User: The target is a nuclear transport factor 2 family protein from Bacteroidota, and the binder is a 65-residue minibinder.
Target sequence: MTTQDVANRLVELMRMGQVQQVQEELYADDVTSTEPAHSPIPSATGKNAVMQKGAAFAAMIETRHGGSFSDAVVGGRYFSCAMTLDATFKEKGRMNLEEICVFEVKEGKIVSDQFFF
Starting binder sequence: SEEENLEREERQAISRIEKLEALYERARASGGSPESERDAAYYRKAIESLEQMLEIIRAERRAAQ

In silico complex, binder last:
Amino acid sequence: MTTQDVANRLVELMRMGQVQQVQEELYADDVTSTEPAHSPIPSATGKNAVMQKGAAFAAMIETRHGGSFSDAVVGGRYFSCAMTLDATFKEKGRMNLEEICVFEVKEGKIVSDQFFF
Amino acid sequence: SEEENLEREERQAISRIEKLEALYERARASGGSPESERDAAYYRKAIESLEQMLEIIRAERRAAQ
């Protein structure tokens, strides 16, 4: 799979809400996932740790009201997407989150992701 | 078309660079803490990555002329 192929598959799955499937199917075993220092969700290394981080985030949500995931911008081994999430969090109330994501691809797998907010 | 896709990707890359620049400036304005300094550095590296993607897209558009 090319970088464009991985990006297309990721966007398809993310628009269907299949975050766990993205990680199972597209993430390398040694993937790194980076958050800003102020994030309530920590950075993680390794596919299992990244999936546990995703499950923990999902568990914080009481109600999902909506969201969006952009088409990818692809350049070299990287691609970028923009995402939004409108959700009520169990302990934080309703929030509208907006993030930029950058993904790095090697040998048809995502080896790093980075989130910016 | 391919030309339309590349034009859209260029516009999206520019828009994301602008947003990342705003995040960078916010972190700089909060400066003086290790957390804000790490965030500023993190956003600056992201801007560099998006600028490289933008240059690849621009090169592809030039080659299509």
Structures and binding effects alike are computed here, not measured, and they may be mistaken. The first candidate is Q12D, in helix 1 of the binder. What does it do?

Reply: Predicted affinity falls sharply, so the starting design remains the baseline. There, the binder's Gln12 packs on the target's Val73. With Asp12 the model finds no pose it trusts, so there are no new contacts to read. A likely reason is that a full negative charge suits a nonpolar valine less well than a neutral amide does.

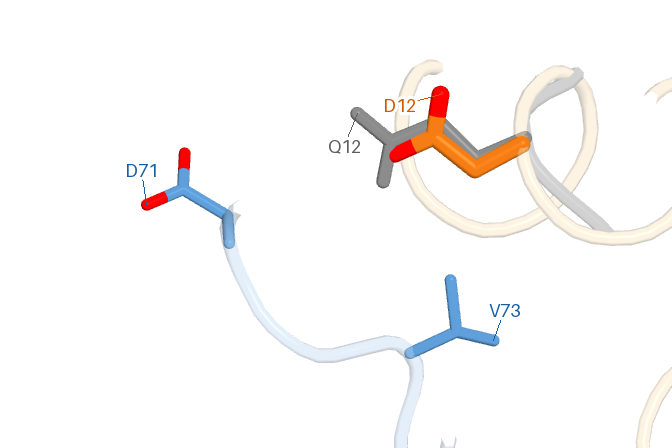
Close-up of Q12D laid onto the earlier design's pose, with the old side chain in gray, the new one in orange and the target's Asp71 and Val73 in blue. Here and below, any dashes link polar atoms that lie close in one sampled model; some don't hold up in repeat predictions, and the text doesn't count them.

User: Next is R16Q, one turn further along helix 1. How does removing that positive charge work out?

Reply: This candidate is superior by the score, and by a large margin, so R16Q is carried forward into the baseline. Arg16 hydrogen-bonds to the target's Ser70 and Ser80 and to the backbone of Asp71 and Ser80, and it packs on Ser80, Cys81 and Ile100. Gln16 keeps only the bond to Ser80 and the packing on Ile100. Elsewhere, the binder's Arg26 and Asp39 gain hydrogen bonds at the target's His38, and Tyr43 now packs on Pro36. A shorter, neutral side chain may simply fit better beside Ile100, but the contact list alone doesn't explain so large a gain.

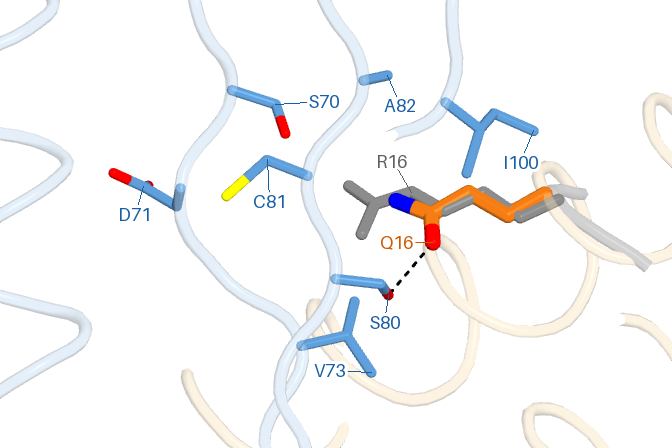
Close-up of R16Q near the target's Ser70, Asp71, Ser80, Cys81 and Ile100.

User: In helix 2, A46E replaces a very small residue with a larger, charged one. What is the outcome?

Reply: It is predicted to be very harmful, and the baseline stays put. Ala46 packs on the target's Phe116. The Glu46 version has no reliably placed complex. Glutamate probably brings both bulk and negative charge to a spot where a small nonpolar group sits against an aromatic ring.

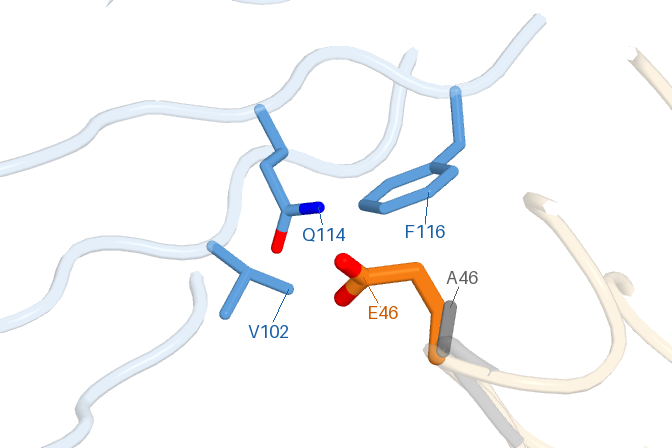
Close-up of A46E laid onto the earlier design's pose, with the target's Val102, Gln114 and Phe116.

User: And L23K, back in helix 1?

Reply: Predicted affinity decreases greatly, and the substitution is dropped. Leu23 packs on two target phenylalanines, Phe116 and Phe117. Once it is lysine, the model no longer settles on a binding pose. The likely cost is trading a greasy side chain for a charged one between aromatic neighbors.

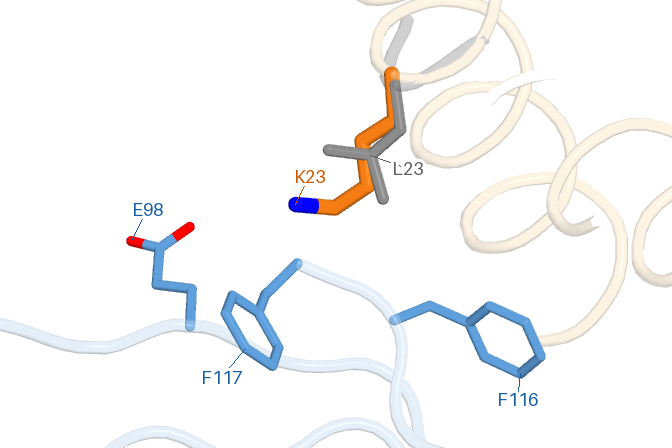
Close-up of L23K laid onto the earlier design's pose, with the target's Glu98, Phe116 and Phe117.

User: M53W keeps a hydrophobic residue in helix 2 but makes it much larger. Does the extra surface pay?

Reply: No, the candidate is far inferior by the score, and Met53 is kept. In the baseline it packs on the target's Val73, Val74, Gly75, Tyr78 and Phe79. Trp53 leaves the model without a dependable pose. With five residues already crowded around the methionine, a bulky, rigid ring system may not fit where a slim, flexible chain does.

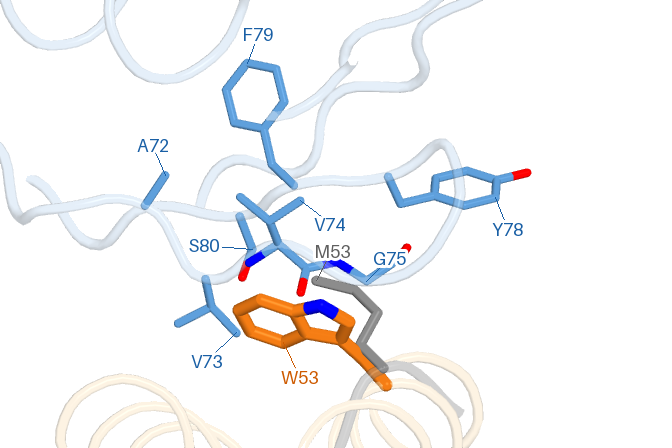
Close-up of M53W laid onto the earlier design's pose, with the target's Val73, Val74, Gly75, Tyr78 and Phe79.

User: L20I is a much gentler swap in helix 1. Does the branching matter?

Reply: It is predicted to be harmless, with about the same result, so the baseline is left as it was. Leu20 packs on the target's Ile100 and Phe116, and Ile20 does the same. Two contacts elsewhere disappear: the binder's Tyr43 with Pro36 and its Leu50 with Ser80. Leucine and isoleucine are equally greasy and equal in size, which probably explains the tie.

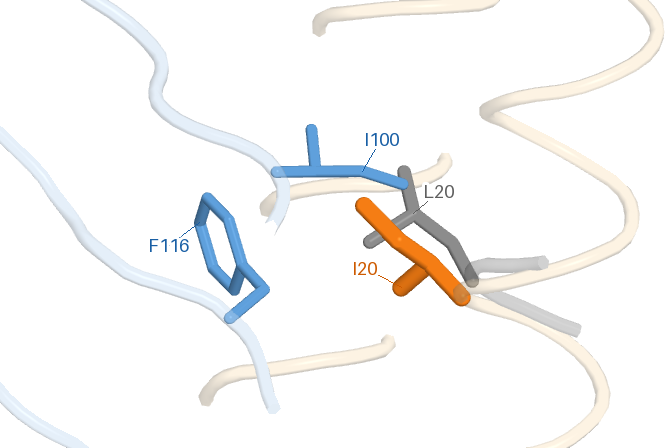
Close-up of L20I against the target's Ile100 and Phe116.

User: What about D39A, which trims an acidic side chain in helix 2?

Reply: Predicted affinity falls by a large amount, and Asp39 stays. Its side chain hydrogen-bonds to the backbone of the target's Ala37 and His38, and it also packs on Pro36 and Ala37. For Ala39 no credible pose emerges. Alanine cannot form those side-chain hydrogen bonds, so their loss is the probable cause.

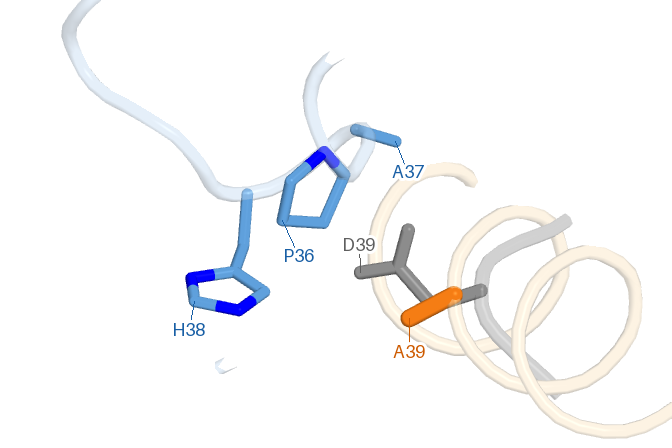
Close-up of D39A laid onto the earlier design's pose, with the target's Pro36, Ala37 and His38.

User: Y43D then puts an acid where helix 2 has a tyrosine. How does it fare?

Reply: It is expected to reduce affinity severely, so the baseline doesn't change. Tyr43 does two jobs: it packs on the target's Pro36 and Phe116, and it hydrogen-bonds to His38 and to the backbone of Phe117. The Asp43 model gives no trustworthy placement. Aspartate is polar but has no aromatic ring, so the packing is probably what it cannot replace.

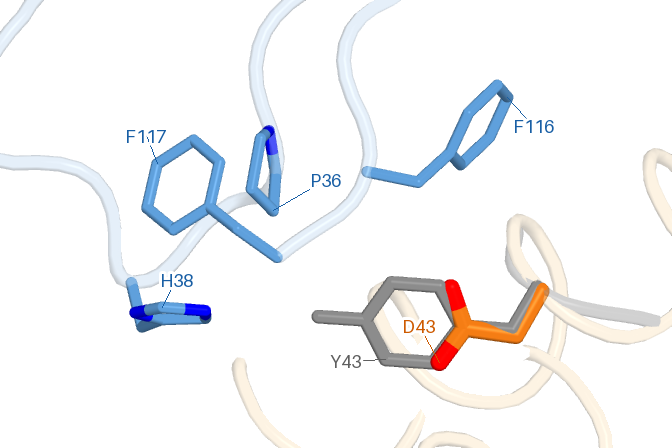
Close-up of Y43D laid onto the earlier design's pose, with the target's Pro36, His38, Phe116 and Phe117.

User: Asp39 comes up again with D39S. Serine can still hydrogen-bond, so is that enough?

Reply: Apparently not: the substitution is predicted to be strongly harmful, much like D39A, and aspartate is retained. Again the model offers no confident complex, so the bonds to the backbone of the target's Ala37 and His38 can't be shown to survive. Serine is polar but shorter and uncharged. Taken together, the two candidates suggest that this position needs the acid itself, not just any small or polar group.

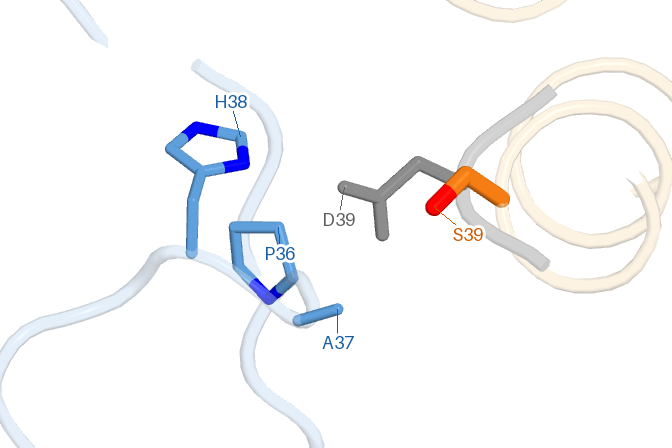
Close-up of D39S beside the target's Pro36, Ala37 and His38.

User: I56V, toward the end of helix 2, removes a single carbon. Can that matter?

Reply: It does by the score, where the candidate is plainly inferior, though not drastically so. The baseline keeps Ile56, which packs on the target's Gly75. Val56 makes no lasting contact with the target. The shorter side chain probably falls short of the glycine.

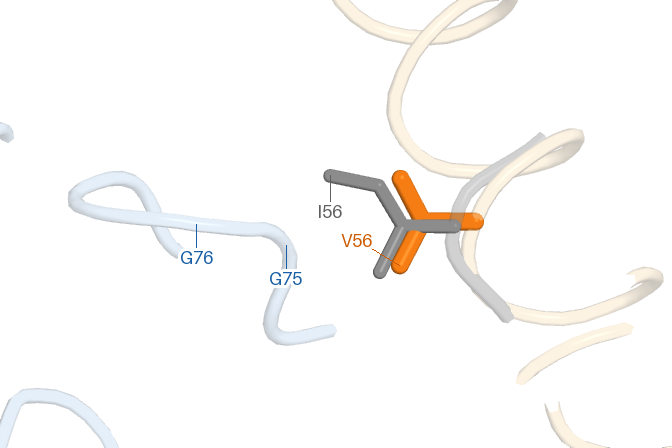
Close-up of I56V near the target's Gly75 and Gly76.

User: Could M53Y succeed at position 53, with a ring smaller than tryptophan's?

Reply: Predicted affinity again drops steeply, and methionine holds its place. The baseline contacts are those described for M53W, from the target's Val73 through Phe79, and with Tyr53 the model cannot commit to a pose. Both aromatic replacements fail in the predictions, which fits the idea that this crowded spot favors a flexible, unbranched side chain over a rigid ring.

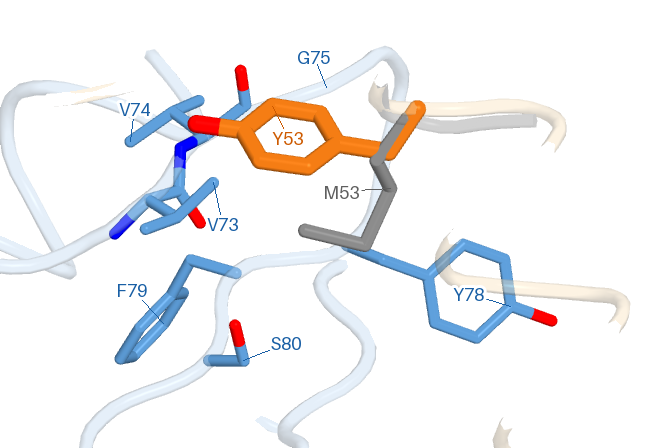
Close-up of M53Y laid onto the earlier design's pose, with the target's Val73, Val74, Gly75, Tyr78 and Phe79.

User: A13V adds a little bulk in helix 1. What follows?

Reply: This one is predicted to be harmful, to a moderate degree, so Ala13 remains. Alanine has only a marginal contact with the target's Val73, whereas Val13 packs on it properly. But the binder loses Glu9's hydrogen bond to the backbone of Val74, Leu50's packing on Ser80 and Met53's on Tyr78. The added bulk may shift the helices slightly, costing more than the new contact returns.

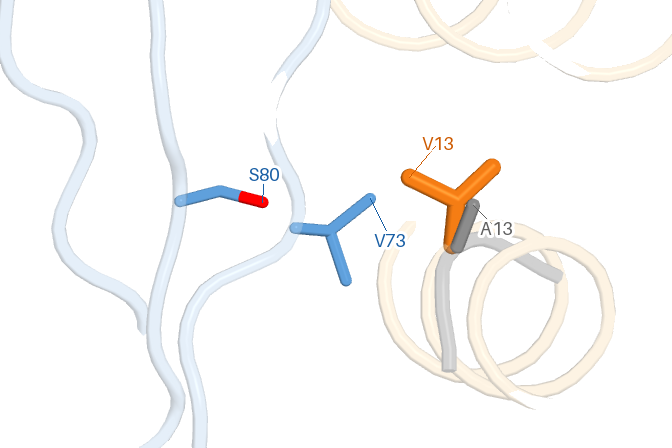
Close-up of A13V near the target's Val73 and Ser80.

User: And R38K, which swaps one positive charge for another in helix 2?

Reply: Predicted affinity barely moves, and the baseline stands. Arg38 packs on the target's Ala37, and so does Lys38. Both are long and positively charged, so the position probably cannot tell them apart.

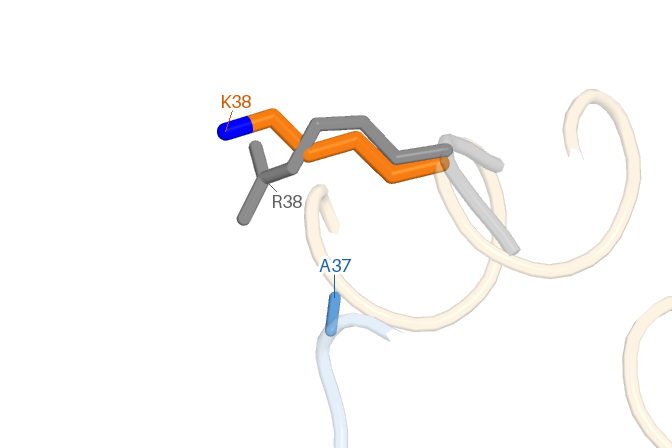
Close-up of R38K against the target's Ala37.

User: S49I exchanges a small polar residue in helix 2 for a greasy one. Is it tolerated?

Reply: More than tolerated: it is expected to enhance affinity, by a clear margin, and S49I joins R16Q in the baseline. Ser49 has no stable contact with the target, while Ile49 packs on Tyr78. The binder's Arg8 also gains a hydrogen bond to the backbone of Ala72, and Tyr43 gives up its packing on Pro36. The likely benefit is new nonpolar contact with an aromatic residue where there was none.

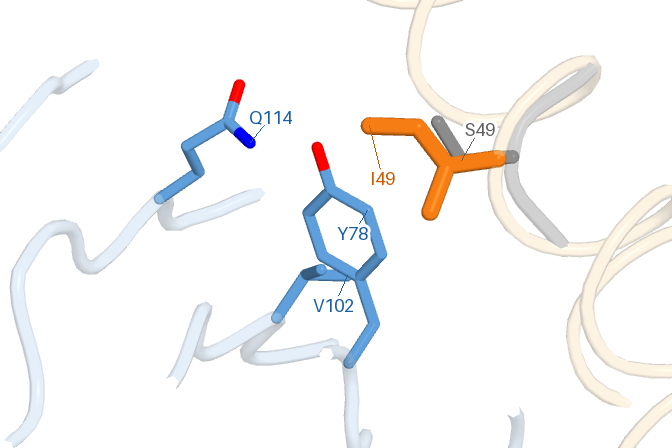
Close-up of S49I with the target's Tyr78, Val102 and Gln114.

User: Now Y42K, in the middle of helix 2. What does losing that tyrosine do?

Reply: Predicted affinity decreases dramatically, so Tyr42 is kept. It packs on the target's Thr34, Glu35, Pro36, Gln114, Phe115 and Phe116 and hydrogen-bonds to the backbone of Thr34 and Phe115. Lys42 retains only the packing on Thr34 and adds a bond to the backbone of Glu35. A new salt bridge between the binder's Lys19 and the target's Glu98 doesn't make up for this. Lysine has no ring to spread over so many neighbors, which probably accounts for much of the loss.

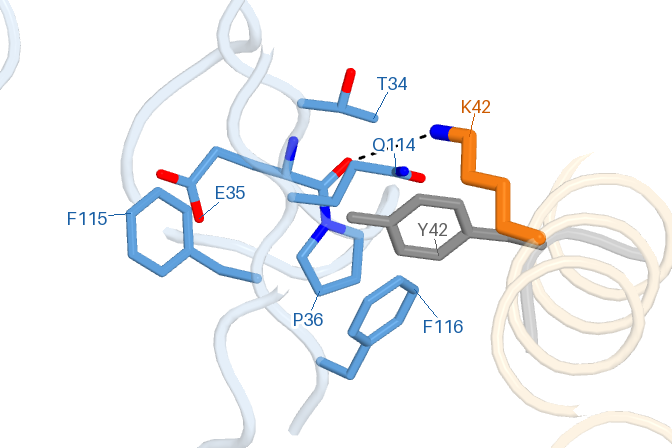
Close-up of Y42K among the target's Thr34, Glu35, Pro36, Gln114, Phe115 and Phe116.

User: E35V removes a charge at the start of helix 2. Does the binder miss it?

Reply: Hardly: the effect is predicted to be neutral, and the baseline keeps Glu35. Either side chain packs on the target's Ala37 and His38. Around them, the binder's Arg26 loses its hydrogen bond to His38, while Asp39 switches from the backbone of His38 to its side chain. The charge seems dispensable as long as the packing survives.

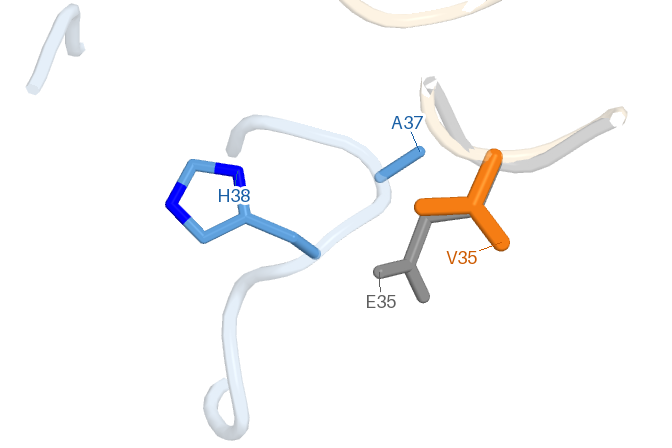
Close-up of E35V against the target's Ala37 and His38.

User: Y42H returns to position 42 with a smaller ring. Better or worse than tyrosine?

Reply: Neither, as the score is about level and the baseline is unchanged. His42 still packs on the target's Thr34, Glu35, Pro36 and Phe116 and still bonds to the backbone of Phe115, though it loses Gln114 and the bond to Thr34. Nearby, the binder's Arg26 and Tyr43 lose their bonds to His38, while Asp39 gains one. Set beside Y42K, this suggests that an aromatic ring matters more here than tyrosine specifically.

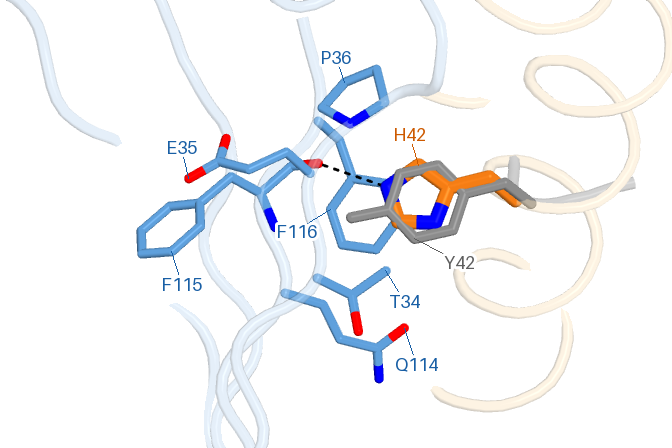
Close-up of Y42H among the target's Thr34, Glu35, Pro36, Gln114, Phe115 and Phe116.

User: What about I56K, a long charged side chain where I56V was tried?

Reply: It is far inferior by the score, a heavier loss than with valine, and Ile56 stays. Lys56 does reach the target, but packs on Gly76 instead of Gly75. The binder's Arg8 also loses its contacts with Asp71 and the backbone of Ala72, and Arg26 its bond to His38. Reach alone is evidently not enough; the charge probably suits this spot poorly.

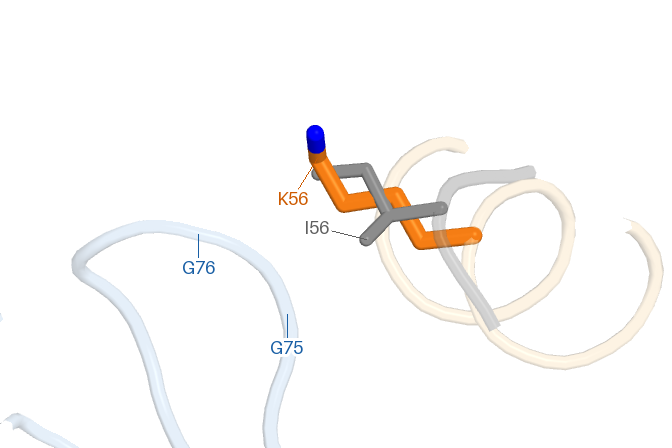
Close-up of I56K near the target's Gly75 and Gly76.

User: Which design is the overall best, then?

Reply: It is the baseline carrying R16Q + S49I, predicted to be far superior to the starting design.
Final binder sequence: SEEENLEREERQAISQIEKLEALYERARASGGSPESERDAAYYRKAIEILEQMLEIIRAERRAAQ

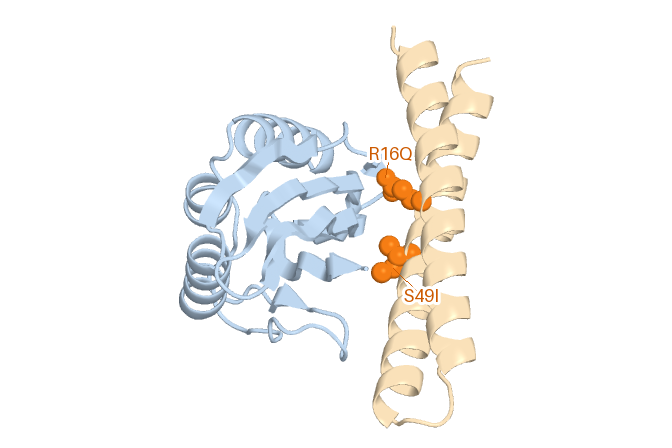
The whole final complex, with the target in pale blue, the binder in pale orange and the side chains that differ from the start as orange spheres.

User: What does this target want from a binder?

Reply: The predictions favor two helices that set nonpolar side chains against the target's strands, plus a few well-placed polar groups. Along the target's Ile100, Phe116 and Phe117, the binder does best with greasy residues: leucine at 23, leucine or isoleucine at 20, and a small alanine at 46. Charge at 23 or 46 is predicted to be very costly.

Near the target's Val73 to Phe79, position 53 favors methionine over large aromatic rings, and position 56 favors isoleucine over both shorter valine and charged lysine. Isoleucine at 49 adds useful contact with Tyr78. Extra bulk at 13 is best avoided, as is a negative charge at 12.

Around the target's Thr34 to His38, position 39 appears to need aspartate, since neither alanine nor serine replaces it. Position 42 wants an aromatic ring, tyrosine or histidine, and tyrosine at 43 should not give way to an acid. Positions 35 and 38 are more forgiving: valine can stand in for glutamate, and lysine for arginine, while the packing on Ala37 persists.

Position 16 carries a caution about counting contacts: neutral glutamine is predicted to beat arginine by a wide margin despite touching less of the target, and the reason remains uncertain.